The target is the Piso0_001636 protein from Pichia sorbitophila.

Target sequence: MQESNRFSGKLSKEQVMQNLTDYNAWSSVEEHEACIQGKPTVILTGIPPKKLVGSDQEKQLEWVVPLDIARGELDVGEINCWFSEIERISGHRPGRITLGTQNDDSTIVYYFVHDGIVKPQRN

Starting binder: EDDGKIYTIFFIANKNALPPFKLDFKSDEIKEEYLKAIKENKGKMYQMIFRLEKGKLIAESVKEIN

A model of the two together, with the target as the first chain:
Amino acid sequence: MQESNRFSGKLSKEQVMQNLTDYNAWSSVEEHEACIQGKPTVILTGIPPKKLVGSDQEKQLEWVVPLDIARGELDVGEINCWFSEIERISGHRPGRITLGTQNDDSTIVYYFVHDGIVKPQRN
Amino acid sequence: EDDGKIYTIFFIANKNALPPFKLDFKSDEIKEEYLKAIKENKGKMYQMIFRLEKGKLIAESVKEIN
């Protein structure tokens, strides 16, 4: 079962990198080789042009996991593996990651996934 | 092995905001709130809190935050 990653088009990581750099003006977008549940993959980092959330630090490094959901559901057990693999790469387990998901129409949708409970701030 | 872990996920409810994983719900009330948010498709931001149980994410709350 071969999915959308062959010679027919761009990989989701490339689409997400282009979206972050070209359309969202992130700087220092880099690829990091990773291994999730025995499978080679890529996790991205970048610096958004301004805080994504008011409580963020200026020039905060954000971790982005590129995904292609057009080809099926992900194993939810991978979520903890993403946090652990980022800890292995950077020496620090992040409090959140960003999912960059490529839909069937090639749009990129972003989700914040926080490790643990986060109380939303409303005014 | 990681039963009981909590994740908080923020998303914007529109027709293109499909989560990359299968959703299970603690109750029919929570499921109906989620489906209503997607069906309305008005671009509002939602927070969902999930508990990992037996290899599944179980949504325990859905809350609009805008």

All structures and binding changes described here were computed, and none was measured in the lab.

## Variant 1: T8V/Q47F

T8, in the binder's first strand, paired with the backbone of target H114 and G116 and hydrogen-bonded to the backbone of G116 and V118. Q47, in its third strand, grazed target V118 and P120. The pair was computed to be strongly unfavorable, leaving no reliable bound model. Valine lacks threonine's hydroxyl, a plausible cause, though Q47F may have contributed.

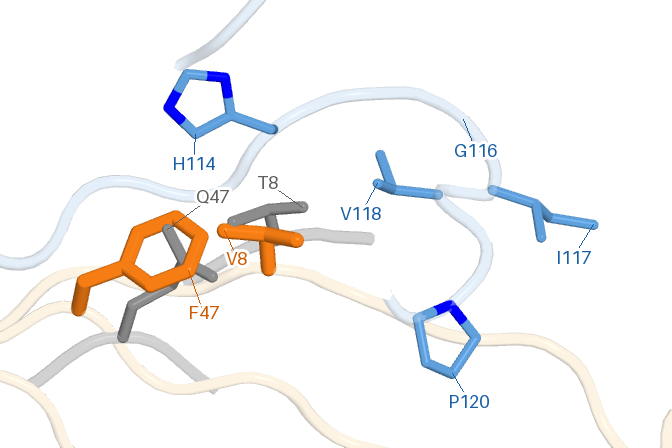
T8V/Q47F near target H114, G116, V118 and P120, with old side chains gray, new ones orange and target residues blue. In every panel, a dashed line is a polar contact in that particular model; the text goes by what most predictions agree on, which may be fewer bonds.

## Variant 2: P19L/P20Y

In a binder loop, P19 brushed target Y111, while P20 lay against T101 and Y111 and hydrogen-bonded backbone to backbone with L74. This variant came out far behind in the prediction and could not be placed confidently. Removing both prolines may have loosened the loop, or the tyrosine may not have fit.

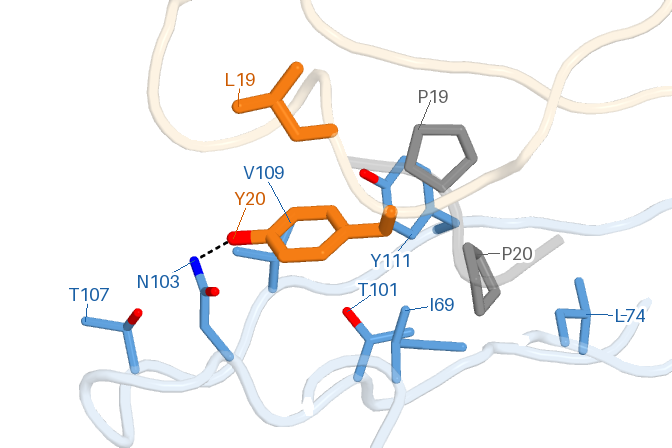
P19L/P20Y near target L74, T101 and Y111.

## Variant 3: F11M

Binder F11, in the first strand, rested against target Y111. With methionine there, the modelled interface improved, and this became the running best. M11 touched the same tyrosine, so the contacts don't explain the gain, but an aromatic ring appeared dispensable.

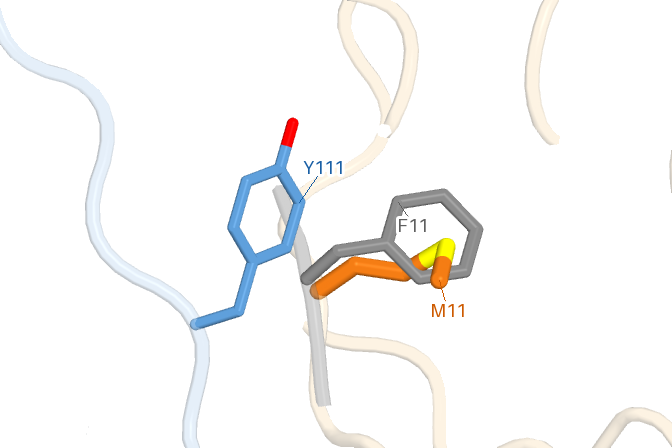
F11M beside target Y111.

## Variant 4: Y7F

The binder's first-strand Y7 leaned on target helix residues I79 and F83 and hydrogen-bonded to the backbone of N80. Removing its hydroxyl was predicted to be very damaging. F7 touched all three residues but lost the hydrogen bond, and binder L18 and P20 lost contacts with target Y111. The hydroxyl probably helped fix the binder's position.

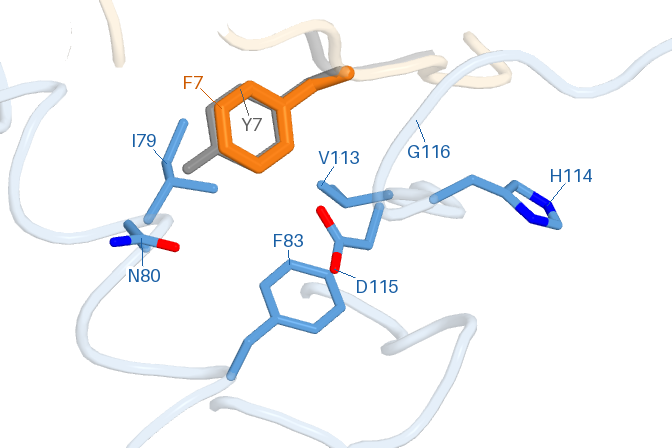
Y7F near target I79, N80 and F83.

## Variant 5: P20Y

Binder P20, now mutated alone, sat against target I69, T101 and Y111, with its backbone bonded to L74. The modelled interface deteriorated sharply, and no dependable pose emerged. This site likely suits a compact ring that also restrains the loop, and tyrosine offers neither the size nor the restraint.

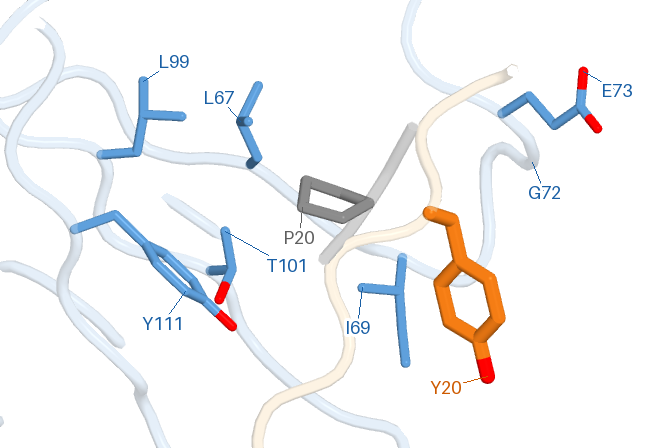
P20Y near target I69, T101 and Y111.

## Variant 6: M11A

The binder's M11 lay against target Y111. Trimming it to alanine was computed to be highly unfavorable, with no credible complex. Since methionine and phenylalanine both served here, a methyl group was probably too small to cover the tyrosine.

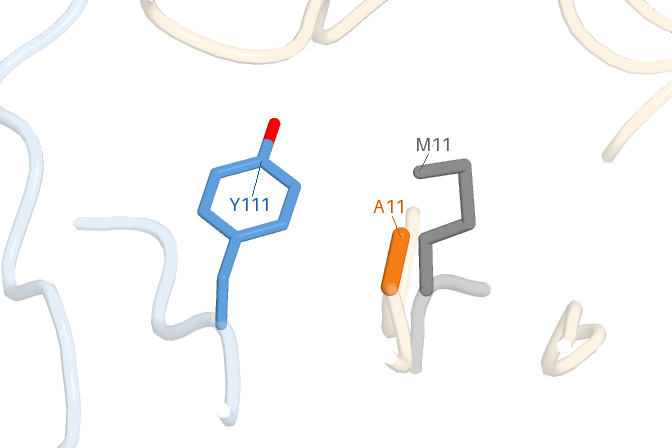
M11A beside target Y111.

## Variant 7: L57F

L57, in the binder's fourth strand, touched V76 on the target helix. Phenylalanine came out far behind in the prediction, and its binding pose was uncertain. Both residues are hydrophobic, so the likely problem was a larger, rigid ring crowding the helix or the binder's own core.

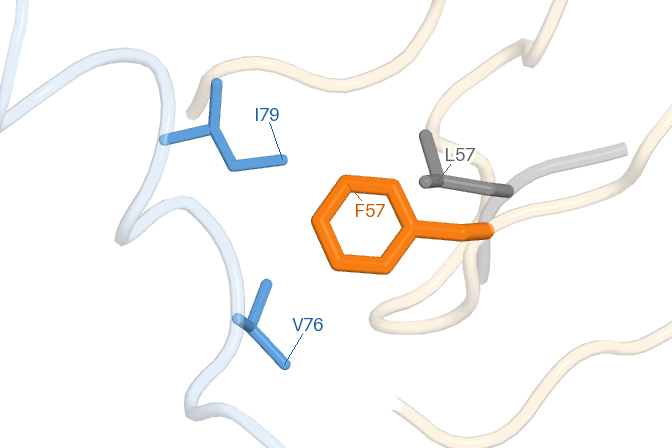
L57F near target V76 and I79.

## Variant 8: L18I/Q47Y

Binder loop residue L18 made a backbone hydrogen bond to target Y111, and Q47 only skimmed target V118. The pair was predicted to be advantageous and joined F11M in the running best.

I18 now met target I69 in place of that bond, and Y47 lay against P120. Binder F10 and I65 also reached P120, and T8 gained a backbone hydrogen bond to H114. Aromatic rings sit well on proline, and isoleucines pack well together, so either mutation could have helped.

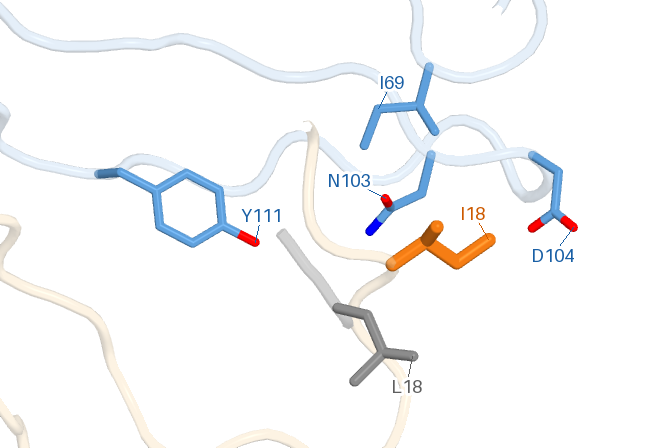
L18I near target I69, N103 and Y111.

## Variant 9: Y7D

Binder Y7 contacted target I79, F83 and V113 while keeping its hydrogen bond to N80. Aspartate was predicted to be severely damaging and gave no trustworthy pose. It presumably removed the ring's packing and put a charge beside a hydrophobic patch.

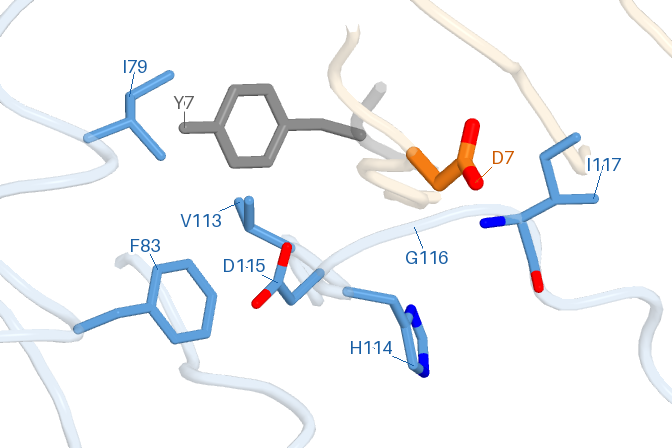
Y7D laid onto the earlier design's pose, near target I79, F83 and V113.

## Variant 10: D2E/M11F

D2, near the binder's N-terminus, lightly touched target G77 and N80, and M11 still met target Y111. The modelled interface improved greatly, making this the running best and undoing F11M.

E2 remained peripheral, and F11 kept the Y111 contact. Binder F10 reached target V53, and the backbones of N16 and I18 bonded to target N103, while binder F21 lost V76 and N66 lost its bond to R122. Neither mutation can be credited alone, but methionine's earlier advantage may have depended on the surrounding sequence.

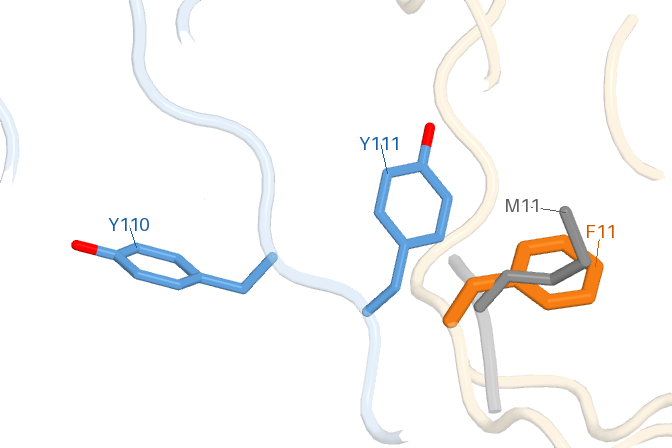
M11F near target Y110 and Y111.

## Variant 11: F50A

F50, in the binder's third strand, had no consistent contact with the target. Alanine came out ahead in the prediction and was carried forward.

A50 made no steady contact either, but binder P19 gained target Y111, P20 gained L67, and F21 regained V76. Binder I6 and F10 lost contact with I117 and V118, respectively, and I18 lost its bond to N103. The effect was probably indirect, perhaps a shift in the binder's own packing that reseated the loop.

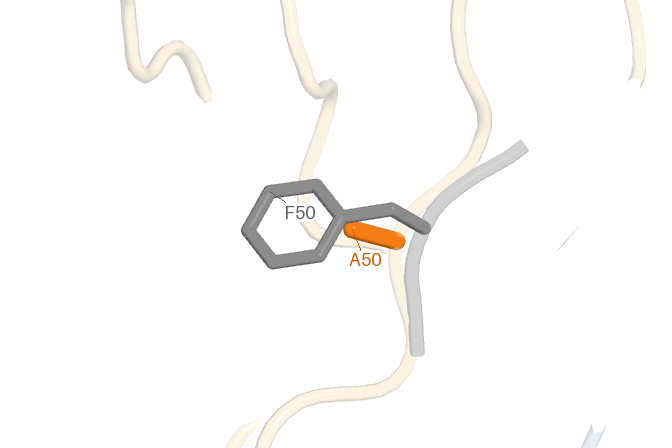
F50A, with no target residue close enough to be drawn.

## Variant 12: E2P/A17E

Binder E2 grazed target G77 and N80, and loop residue A17 touched target V109. The combination was computed to be unfavorable. Both new residues kept those neighbors, but binder I18 lost target I69, F21 lost Y111, and M45 lost L52. A carboxylate beside valine may have unsettled the loop, although the proline could also be responsible.

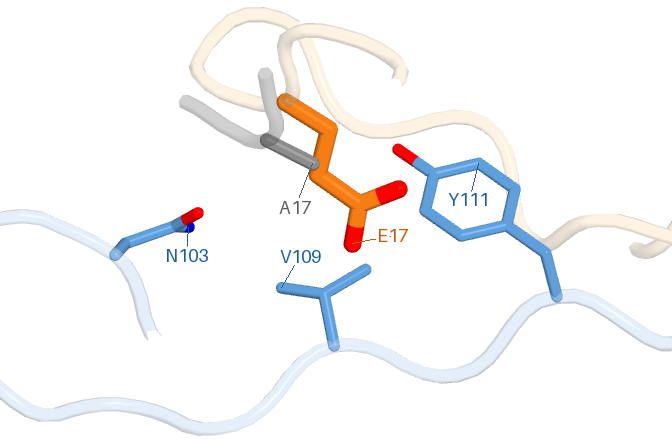
A17E near target N103, V109 and Y111.

## Variant 13: K5R/F21W

The binder's first-strand K5 touched target N80 and formed a salt bridge with D115, close to the like-charged R93. Its loop residue F21 nestled against target V76, L99 and Y111. This variant fell behind in the prediction.

R5 hydrogen-bonded to N80 but lost the salt bridge, and W21 traded V76 for V113. Binder P19, P20 and M45 also lost contacts. Either the missing charge pair or a bulky indole displacing the loop could account for the result.

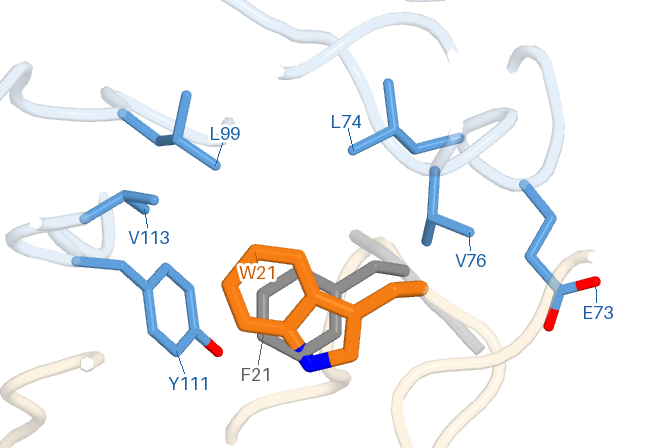
F21W near target V76, L99, Y111 and V113.

## Variant 14: F11L/K22Y

Binder F11 rested on target Y111, and loop residue K22 formed a salt bridge with target E73. The modelled interface deteriorated markedly. L11 still touched Y111, whereas Y22 hardly reached E73. Losing the salt bridge is the most visible explanation, but leucine may also have covered the tyrosine less well.

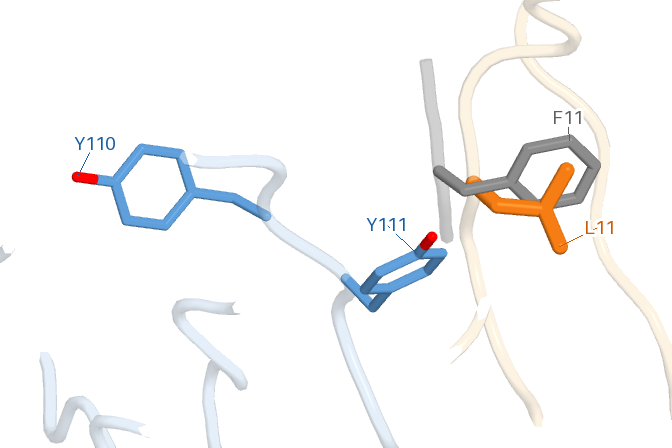
F11L near target Y110 and Y111.

## Variant 15: T8H/P20Y

Binder T8 was hydrogen-bonded to target H114, G116 and V118, while P20 was cradled by L67, L99, T101 and Y111 and bonded to L74. The pair was predicted to be heavily damaging, with no convincing bound arrangement. P20Y had done similar harm alone, so this says little about histidine at position 8.

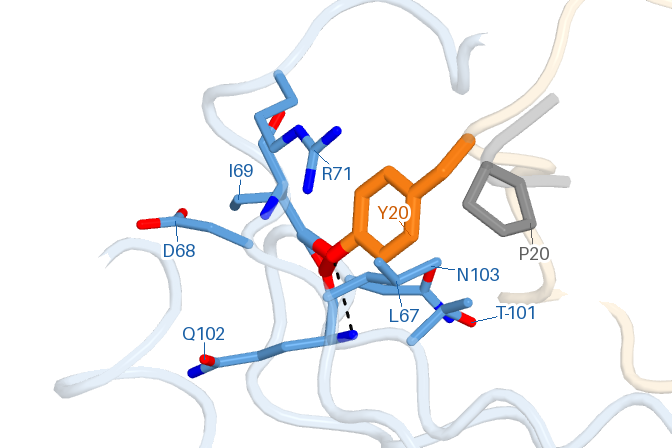
P20Y near target L67, I69 and T101.

## Variant 16: Y7F/F10Y

Binder Y7 retained its helix contacts and its bond to target N80. F10 paired with the backbone of target F112 and touched V53, F112, H114 and P120. Together the mutations were computed to be unfavorable.

F7 kept its packing without the hydrogen bond, while Y10 added one to the backbone of target V118. Binder F21 and M45 lost target V76 and L52, respectively. The setback was smaller than for Y7F alone, but the running best had changed, so a partial rescue by F10Y is only a possibility.

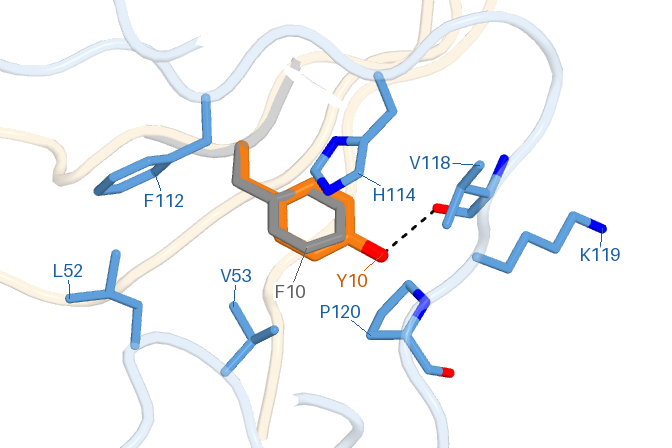
F10Y near target V53, F112, H114, V118 and P120.

## Variant 17: I9F

I9, in the binder's first strand, lay against target Y111 and V113. Phenylalanine came out a long way behind in the prediction. F9 kept only V113, and despite some new contacts elsewhere, binder F10, P19 and P20 lost target V53, Y111 and L67, respectively. The ring was probably too large, shifting both strand and loop.

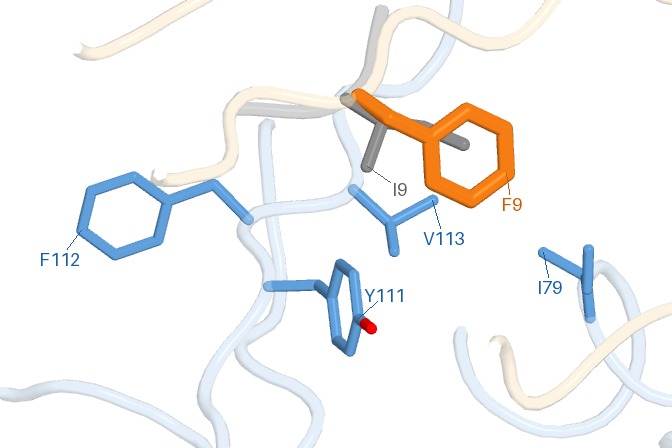
I9F near target I79, Y111 and V113.

## The resulting design

The overall best was variant 11, carrying D2E/L18I/Q47Y/F50A. It was predicted to be far better than the starting binder, with a confidently modelled interface.

Final binder: EEDGKIYTIFFIANKNAIPPFKLDFKSDEIKEEYLKAIKENKGKMYYMIARLEKGKLIAESVKEIN

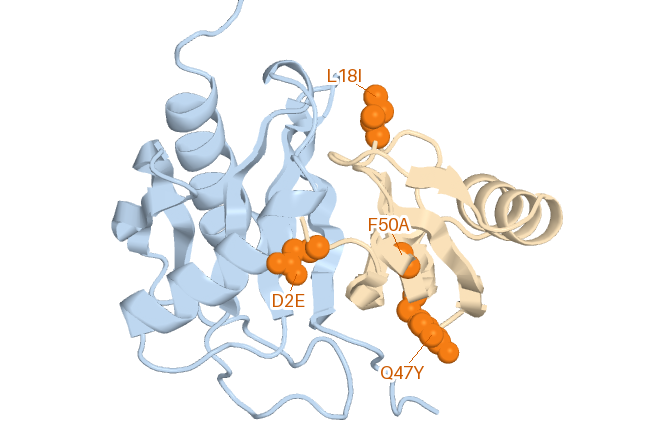
The final complex, with the target pale blue, the binder pale orange and side chains that differ from the start as orange spheres.

## What this target wants

The predictions favor a binder strand that pairs through positions 6, 8 and 10 with the backbone of target F112, H114 and G116. Along it, they favor tyrosine at 7, with its ring on target I79 and F83 and its hydroxyl at N80, isoleucine at 9, and phenylalanine or methionine at 11 against target Y111. Threonine at 8 and phenylalanine at 10 seem worth keeping, though neither was mutated alone.

In the following loop, they favor proline at 20, and at 57 they favor leucine against target V76. Evidence from paired mutations more tentatively supports binder I18 against target I69, F21 against V76, L99 and Y111, Y47 against P120, and K5 and K22 opposite D115 and E73. Alanine was preferred to phenylalanine at 50, away from the interface.

The predictions argue against large aromatic rings at binder positions 9, 20 and 57, against truncating 11, and against removing the hydroxyl or introducing aspartate at 7.